Engineer: The target is large ribosomal subunit protein uL22 from Bacteria candidate phyla, possibly just one domain: MQAVAHTKYTRISSKKAVIVADLVRGMSIPEALNTLQFTPKKAARILYKLVHSATSNAISKIGETKLTEDDFIIKEIRVNGGPMIKRNQPRARGRAFLIRKRMSHITVVVETK

The starting antibody Fv, numbered sequentially along each chain, is: VH: EVQLVESGGGLIQPGGSLRLSCVVSGFTFSKYLMSWIRQAPGKGLEWVSVINLSGNAKYADSVKGRFTISRDSSQNTLYLQMNSLRAEDTAVYYCARLLYKFDAWGQGTLVTVSS VL: DIQMTQSPSPLSASVGDRVTITCQASQDIEDGLNWYQQKPGKAPKLLIHDADELHAGVPSRFSGSGSGTDFTFTISSLQPEDIATYYCQQADSYPLTFGGGTKVEIK

The two are predicted to dock like this:
Amino acid sequence: MQAVAHTKYTRISSKKAVIVADLVRGMSIPEALNTLQFTPKKAARILYKLVHSATSNAISKIGETKLTEDDFIIKEIRVNGGPMIKRNQPRARGRAFLIRKRMSHITVVVETK
Amino acid sequence: EVQLVESGGGLIQPGGSLRLSCVVSGFTFSKYLMSWIRQAPGKGLEWVSVINLSGNAKYADSVKGRFTISRDSSQNTLYLQMNSLRAEDTAVYYCARLLYKFDAWGQGTLVTVSS
Amino acid sequence: DIQMTQSPSPLSASVGDRVTITCQASQDIEDGLNWYQQKPGKAPKLLIHDADELHAGVPSRFSGSGSGTDFTFTISSLQPEDIATYYCQQADSYPLTFGGGTKVEIK
Repeated sequence: MQAVAHTKYTRISSKKAVIVADLVRGMSIPEALNTLQFTPKKAARILYKLVHSATSNAISKIGETKLTEDDFIIKEIRVNGGPMIKRNQPRARGRAFLIRKRMSHITVVVETK
Repeated sequence: EVQLVESGGGLIQPGGSLRLSCVVSGFTFSKYLMSWIRQAPGKGLEWVSVINLSGNAKYADSVKGRFTISRDSSQNTLYLQMNSLRAEDTAVYYCARLLYKFDAWGQGTLVTVSS
Repeated sequence: DIQMTQSPSPLSASVGDRVTITCQASQDIEDGLNWYQQKPGKAPKLLIHDADELHAGVPSRFSGSGSGTDFTFTISSLQPEDIATYYCQQADSYPLTFGGGTKVEIK
């Protein structure tokens, strides 16, 4: 039994998100949440919410009141690059420079042990 | 209502020891990282230590080996054991909860280390 | 360790002025920056998290912006109750670090 959570257009580079995703791939849900909570990176905060959401979706989908987070593992985390937002930022010397803001689409799949 | 109440501060000689306590209420203690932050008189804020749900801890370099953070979930209490105290440890010590931000703080307890 | 540099410090302004405080990180912290207000004799209070997200119950005259290494905190119209010291804090890596603070006074 699997459930999924997605987030799109998240302001994080795919490279930075993959680094954090690699910390928790294949972990049980309690281990993953503890690891993410203790990791002070933006990507960890995003993944923490996403893992929790995917697990809650799975529990609701099965409908059993005895299932908890302990009954699930992370099956998959996919991180795909999204559009890059380009901005000009004015500078004191009268020259703008380009700021590149990376985005990612992140998918978490959880399943029963 | 979220509350964090520190106690255990006082005047101590250099080389002495104190244990600070922080009793919390109004939230699920076991769901949050807990941290100590200190502020020397007239100075800025300095992070001291954090403890996770499993009891693993991290420390500022200035206190490593001298301070020990611990938590007792049955008592809803966070502790800071401070050994080998130095004059530069003089500060108000705040207890705070942490989930990527310090969104609740105690009012602090003063530790003065002076001869 | 990530160094956080705040300016100005101190800052004097009149009621109704726009007040701007800057914070610079020694390395890229994306939007992992929080802002706190501390009044004399009181604990700090969270105002803004993740660079630009207003914490619940905080008046809308407070705002934040920035990403990467350069961050700005703004009070759009200074009120008498805004006399306080303001701190930035990076939430990107341990050790967690604070800026040196900016004391805002009414002139």

How does it sit?

Analyst: The structures are computed, so every binding effect is a prediction, not a measurement. The heavy chain gathers around the target's helical Gln37 and Phe38. Light Tyr94 lies against Phe38 and loop residue Pro40, while acidic light residues pair with the target's Lys16, Lys41, Lys42 and Arg45.

Engineer: Heavy Asn56, in CDR-H2, grazes target Phe38. What does heavy p.Asn56Tyr do?

Analyst: It brings a large predicted loss, with no reliable placement on the target. A ring may be too bulky here, though such slight contact explains little.

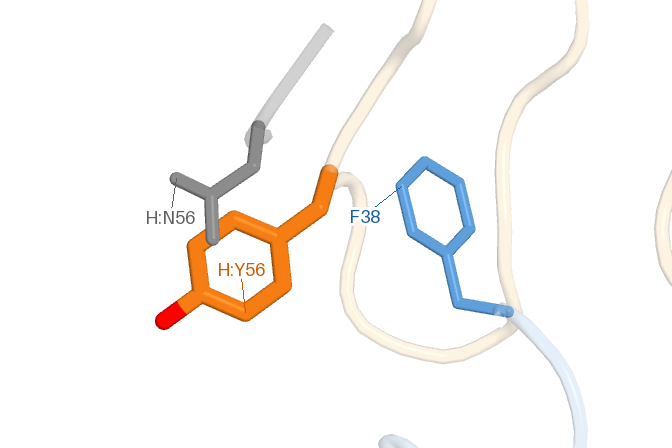
Heavy p.Asn56Tyr beside target Phe38, with the old side chain gray, the new orange and target residues blue. Only one of the repeated predictions is pictured each time, with dashes for its possible hydrogen bonds; the text counts only contacts that most of the models share.

Engineer: In CDR-L3, light Asp92 salt-bridges target Lys41, and Ser93 brushes Pro40 and Lys41. What about light p.Asp92Glu + p.Ser93Phe?

Analyst: The mutant scores far below the start, and its position is uncertain. Glutamate keeps the charge, so its extra length or the neighboring ring could be responsible.

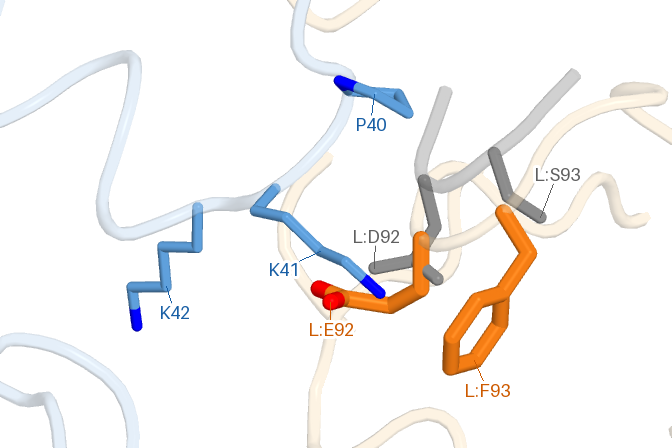
Light p.Asp92Glu + p.Ser93Phe with target Pro40, Lys41 and Lys42.

Engineer: Heavy Asn52, in CDR-H2, rests against target Phe38. How does heavy p.Asn52Phe fare?

Analyst: It is predicted to be strongly deleterious. No dependable pose emerges; aromatic rings can stack, but this spot probably lacks room.

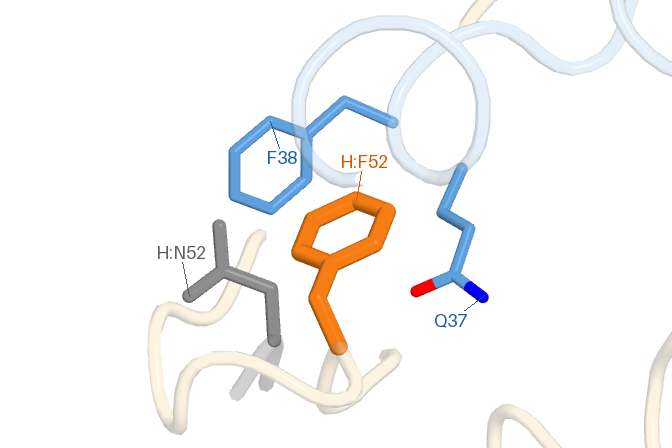
Heavy p.Asn52Phe near target Gln37 and Phe38.

Engineer: Heavy Tyr100, in CDR-H3, hydrogen-bonds to the target's Leu36 backbone and contacts Gln37, Pro40 and Arg45. Light Asp50, in CDR-L2, pairs with Arg45. What of heavy p.Tyr100Gln + light p.Asp50Gln?

Analyst: The predicted loss is large, and the docking is unresolved. A ring and a charge go together, so either could matter.

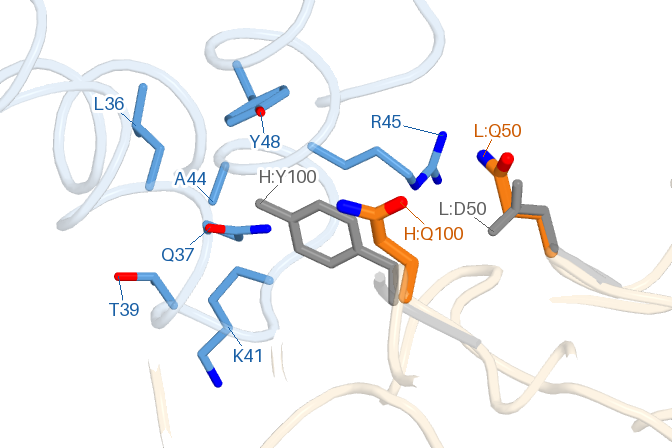
Heavy p.Tyr100Gln + light p.Asp50Gln, overlaid on the earlier pose near target Leu36, Gln37 and Arg45.

Engineer: Heavy Leu33, in CDR-H1, sits against target Gln37 and Phe38. And heavy p.Leu33Phe?

Analyst: That scores far below the start, without a trustworthy pose. The space seems to suit leucine's compact branch better than a rigid ring.

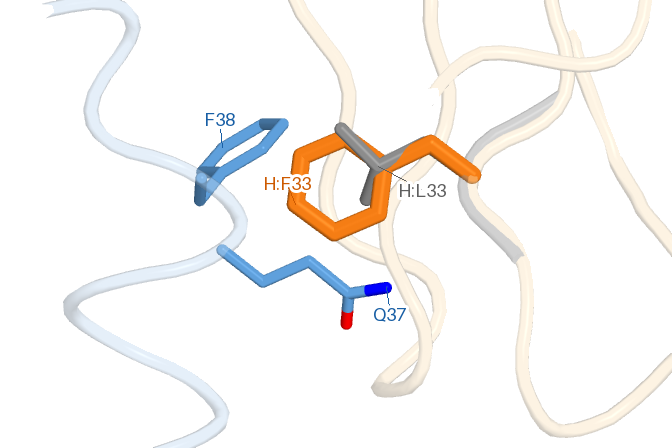
Heavy p.Leu33Phe, overlaid on the earlier pose beside target Gln37 and Phe38.

Engineer: Light Ala91, in CDR-L3, only skims target Pro40. What follows from light p.Ala91Leu?

Analyst: A predicted gain makes this the best design so far, and the change stays. Leucine lightly touches Pro40 and Arg45. Light Tyr94 gains a hydrogen bond to the Phe38 backbone, and light Asp70 a salt bridge to target Arg91, so the benefit may come from adjusted seating.

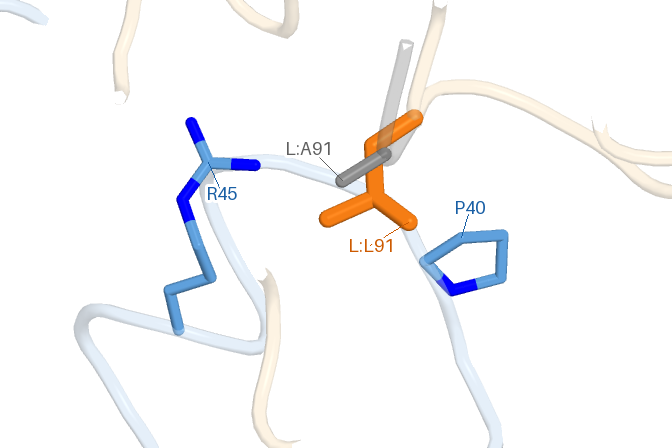
Light p.Ala91Leu with target Pro40 and Arg45.

Engineer: Heavy Tyr100 now bonds to the target's Leu36 and Ala44 backbones and contacts Gln37, Arg45 and Tyr48. Light Asp92 holds Lys41 by salt bridge and backbone hydrogen bond. What about heavy p.Tyr100Val + light p.Asp92Pro?

Analyst: The pair is predicted to be strongly deleterious, leaving the pose uncertain. Valine has less reach, while proline lacks both the charge and a backbone NH; either could hurt.

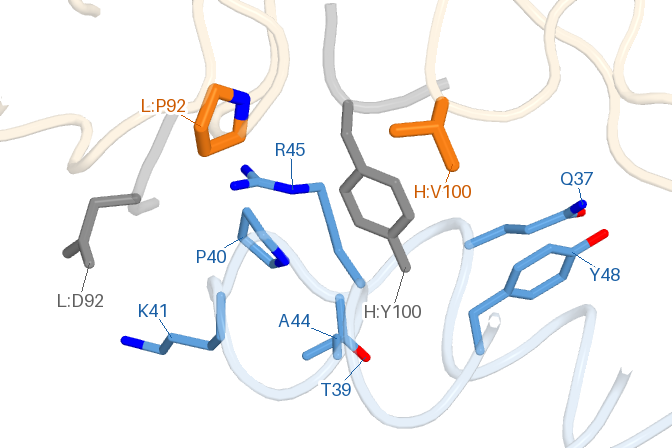
Heavy p.Tyr100Val + light p.Asp92Pro near target Gln37, Lys41 and Arg45.

Engineer: With those same contacts at stake, how does heavy p.Tyr100Asp + light p.Asp92Trp do?

Analyst: It falls far below the best design so far and finds no convincing placement. An acid near target Arg45 apparently cannot offset losing both the tyrosine ring and the Lys41 pairing.

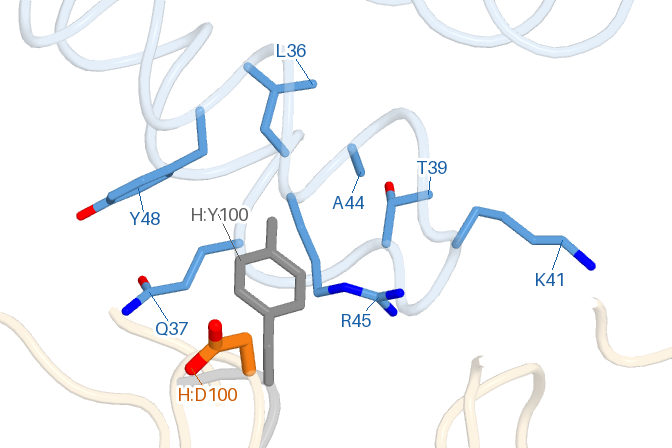
Heavy p.Tyr100Asp, overlaid on the earlier pose near target Leu36, Gln37 and Arg45.

Engineer: Heavy Lys58, in CDR-H2, leans on target Phe38, and Tyr100 spans Leu36 to Tyr48. What about heavy p.Lys58Ser + p.Tyr100Ile?

Analyst: There is a large predicted loss, with no clear binding arrangement. Serine shortens the chain beside Phe38, and isoleucine lacks a flat face, but their effects cannot be separated.

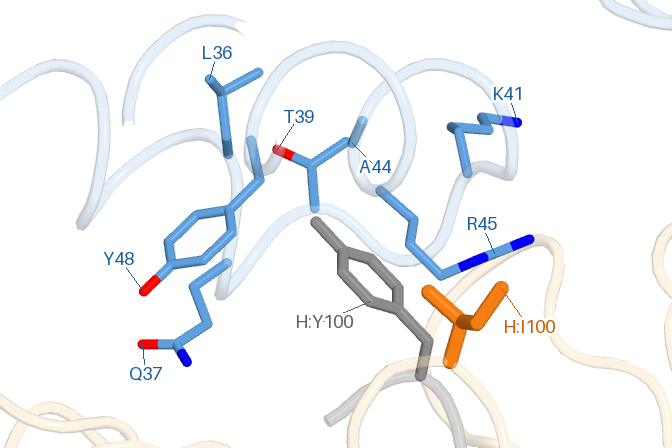
Heavy p.Tyr100Ile near target Gln37, Arg45 and Tyr48.

Engineer: Heavy Asn52 contacts target Phe38, and light Asp92 holds Lys41. What does heavy p.Asn52Tyr + light p.Asp92Gln give?

Analyst: It scores far below the best design so far, and its pose is unreliable. Crowding at heavy 52 would fit the phenylalanine result, though neutral glutamine also forfeits the salt bridge.

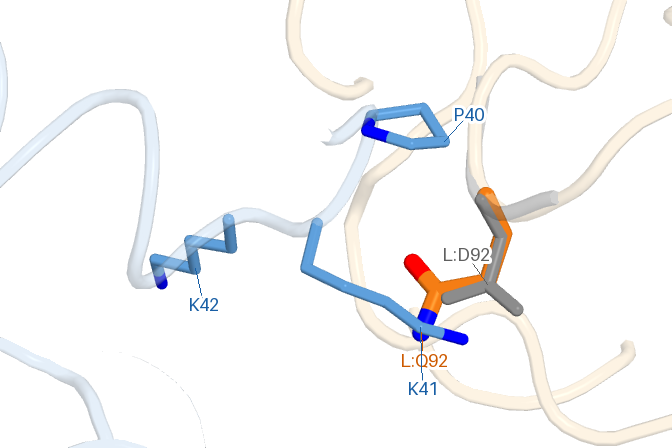
Light p.Asp92Gln, overlaid on the earlier pose beside target Pro40, Lys41 and Lys42.

Engineer: Back at heavy Leu33, against target Gln37 and Phe38, what about heavy p.Leu33Met?

Analyst: It is predicted to be deleterious. Methionine keeps those contacts, and heavy Asn52 gains a hydrogen bond to target Asn34. However, light Ser67 and Asp70 lose their links to target Lys101 and Arg91. Leucine's shape may seat the antibody better.

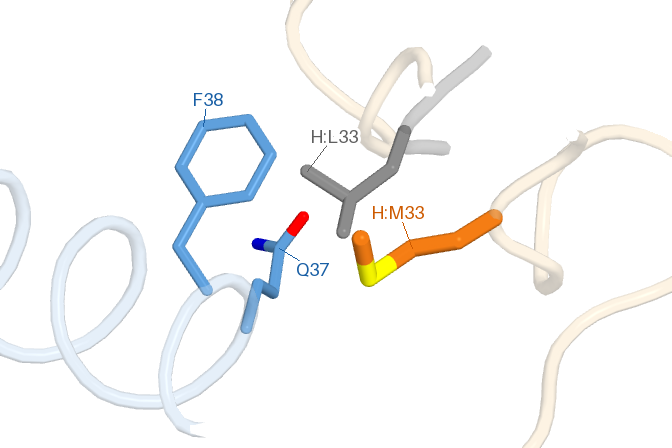
Heavy p.Leu33Met beside target Gln37 and Phe38.

Engineer: Heavy Leu53, in CDR-H2, grazes target Asn34 and Gln37, and Leu98, in CDR-H3, brushes Gln37. How about heavy p.Leu53Trp + p.Leu98Tyr?

Analyst: The result is a predicted loss. Trp53 hydrogen-bonds to Gln37, and heavy Asn52 and Asn56 gain contacts, but Tyr98 makes no consistent one. Heavy Tyr100 loses its Ala44 bond, light Asp92 its Lys41 backbone bond, and light Asp70 its salt bridge. The added bulk may shift the interface.

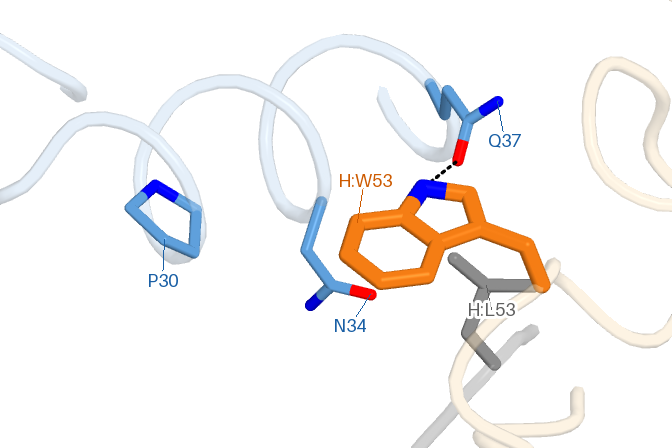
Heavy p.Leu53Trp with target Pro30, Asn34 and Gln37.

Engineer: Heavy Asn52 lies against target Phe38, while light Ser93 skims Pro40 and Lys41. What of heavy p.Asn52Asp + light p.Ser93Ala?

Analyst: This scores above the best design so far, and both changes carry forward. Asp52 keeps the Phe38 contact while touching and hydrogen-bonding to target Asn34; Ala93 just brushes Pro40. A small acceptor plausibly suits Asn34's amide, but neither change is isolated.

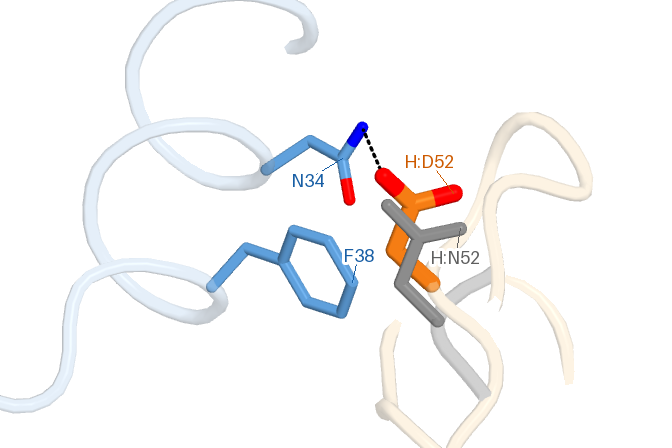
Heavy p.Asn52Asp with target Asn34 and Phe38.

Engineer: Heavy Leu53 now contacts target Asn34, with a backbone hydrogen bond. Tyr100 bonds to the Leu36, Gln37 and Ala44 backbones and lies against Gln37, Ala44, Arg45 and Tyr48. What about heavy p.Leu53Arg + p.Tyr100Phe?

Analyst: The pair is predicted to be beneficial, so both changes are kept. Arg53 preserves the Asn34 contacts. Phe100 gives up the hydrogen bonds but nestles among Leu36, Gln37, Ala44, Arg45 and Tyr48, and light Leu91 gains a backbone bond to Arg45. The ring seems to matter more than its hydroxyl, although the gain could come from either change.

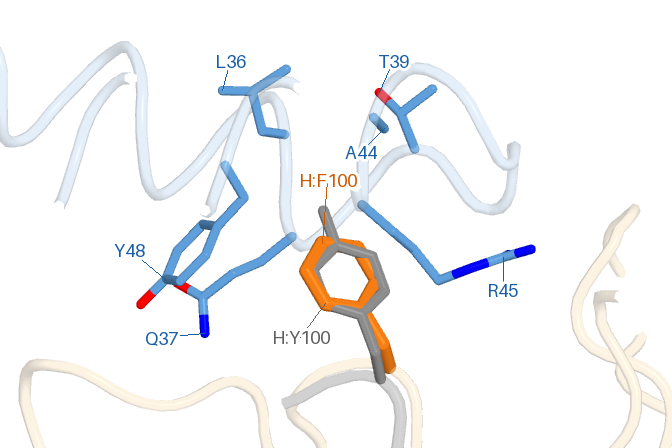
Heavy p.Leu53Arg + p.Tyr100Phe is the mutant, with the close-up showing p.Tyr100Phe among target Leu36, Gln37, Ala44, Arg45 and Tyr48.

Engineer: Light Tyr94, in CDR-L3, covers target Phe38 and Pro40 and bonds to the Phe38 backbone. And light p.Tyr94Asp?

Analyst: A large predicted loss follows. Aspartate only grazes Pro40, and light Leu91 loses its Arg45 bond. A short, charged side chain probably cannot cover this nonpolar patch.

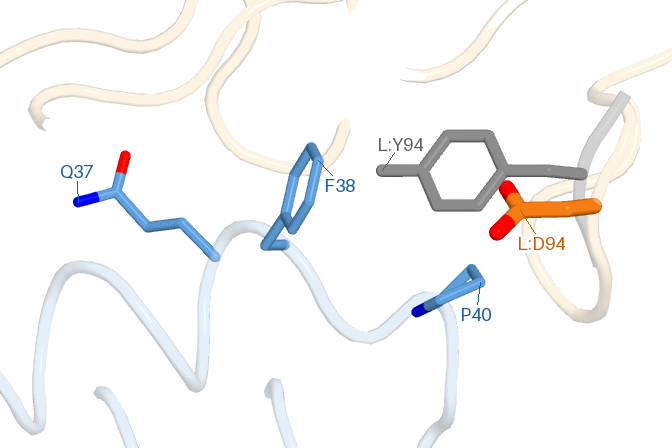
Light p.Tyr94Asp near target Gln37, Phe38 and Pro40.

Engineer: Heavy Leu98 brushes target Gln37. Light Glu30, in CDR-L1, pairs with Lys16 and touches Lys42. What does heavy p.Leu98Phe + light p.Glu30Gln do?

Analyst: It is predicted to be neutral and is not kept. Phe98 remains marginal, and Gln30 keeps the Lys42 contact without the salt bridge. That bridge may be dispensable, unless the changes offset each other.

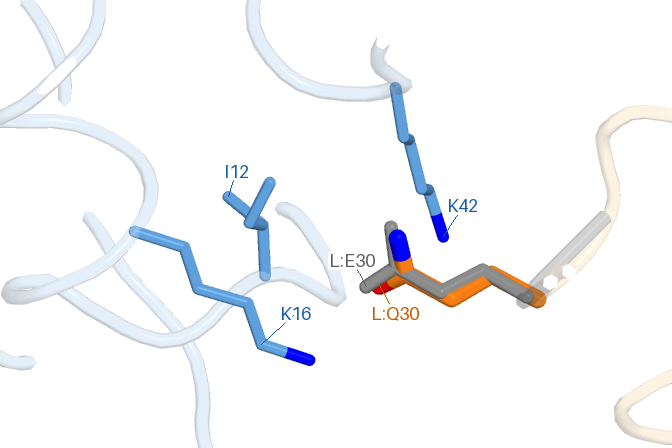
Light p.Glu30Gln with target Ile12, Lys16 and Lys42.

Engineer: Heavy Leu99, in CDR-H3, rests on target Gln37 and Tyr48. How does heavy p.Leu99Phe compare?

Analyst: It scores about level with the best design so far, so leucine stays. Phenylalanine touches the same residues, and light Leu91 settles against Pro40. Either hydrophobic shape appears to fit.

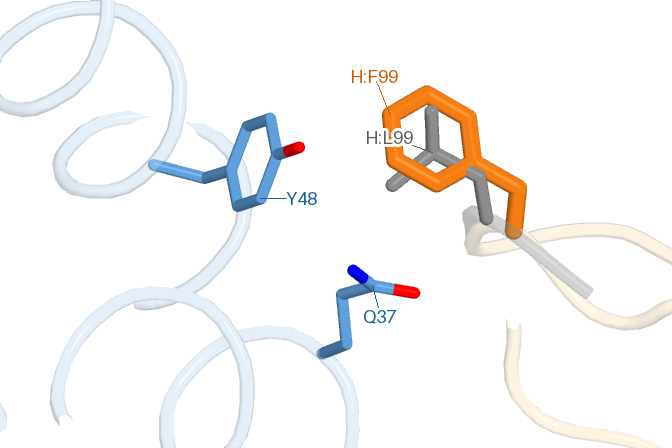
Heavy p.Leu99Phe beside target Gln37 and Tyr48.

Engineer: Heavy Phe100 contacts target Leu36, Gln37, Ala44, Arg45 and Tyr48. What about heavy p.Phe100Glu?

Analyst: It is predicted to be strongly deleterious. Glutamate retains only the Arg45 contact, and light Tyr94 no longer lies against Phe38, although light Asp52 gains a salt bridge to target Arg11. This pocket likely needs a broad nonpolar surface more than a countercharge.

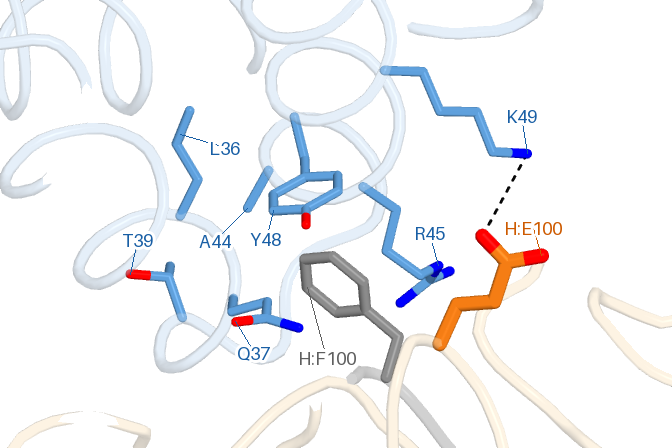
Heavy p.Phe100Glu near target Leu36, Gln37, Ala44, Arg45 and Tyr48.

Engineer: Which design comes out best overall?

Analyst: It carries heavy p.Asn52Asp + p.Leu53Arg + p.Tyr100Phe and light p.Ala91Leu + p.Ser93Ala. It scores far above the start, with a confidently predicted interface.

Its sequence is: VH: EVQLVESGGGLIQPGGSLRLSCVVSGFTFSKYLMSWIRQAPGKGLEWVSVIDRSGNAKYADSVKGRFTISRDSSQNTLYLQMNSLRAEDTAVYYCARLLFKFDAWGQGTLVTVSS VL: DIQMTQSPSPLSASVGDRVTITCQASQDIEDGLNWYQQKPGKAPKLLIHDADELHAGVPSRFSGSGSGTDFTFTISSLQPEDIATYYCQQLDAYPLTFGGGTKVEIK

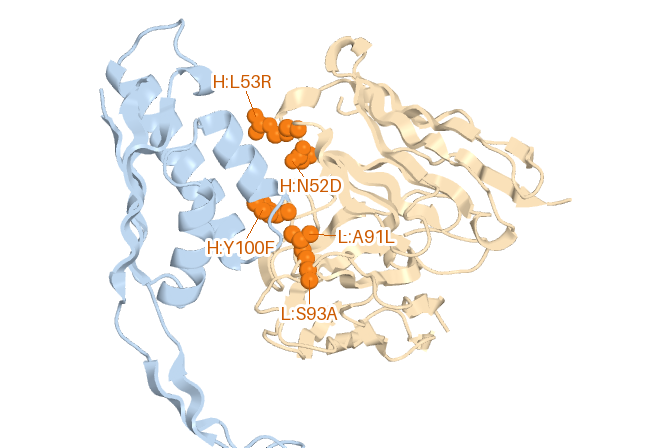
The whole final complex, with the target pale blue, the binder pale orange and side chains that differ from the start as orange spheres.

Engineer: What does this target want from a binder?

Analyst: The predictions favor aromatic rings at heavy 100, between the target's Gln37 and Arg45 helices, and at light 94, over Phe38 and Pro40. They favor leucine at heavy 33 and light 91, and accept leucine or phenylalanine at heavy 99. Small polar residues at heavy 52 and 54 suit target Asn34.

The best design also keeps aspartates at light 31, 50 and 92, facing the target's Lys42, Arg45 and Lys41. Every mutant replacing the latter two shows a large predicted loss, though always with another change alongside.

The predictions argue against rings at heavy 33, 52 and 56, which border Phe38, and against acids at heavy 100 or light 94, however basic the surrounding target surface is.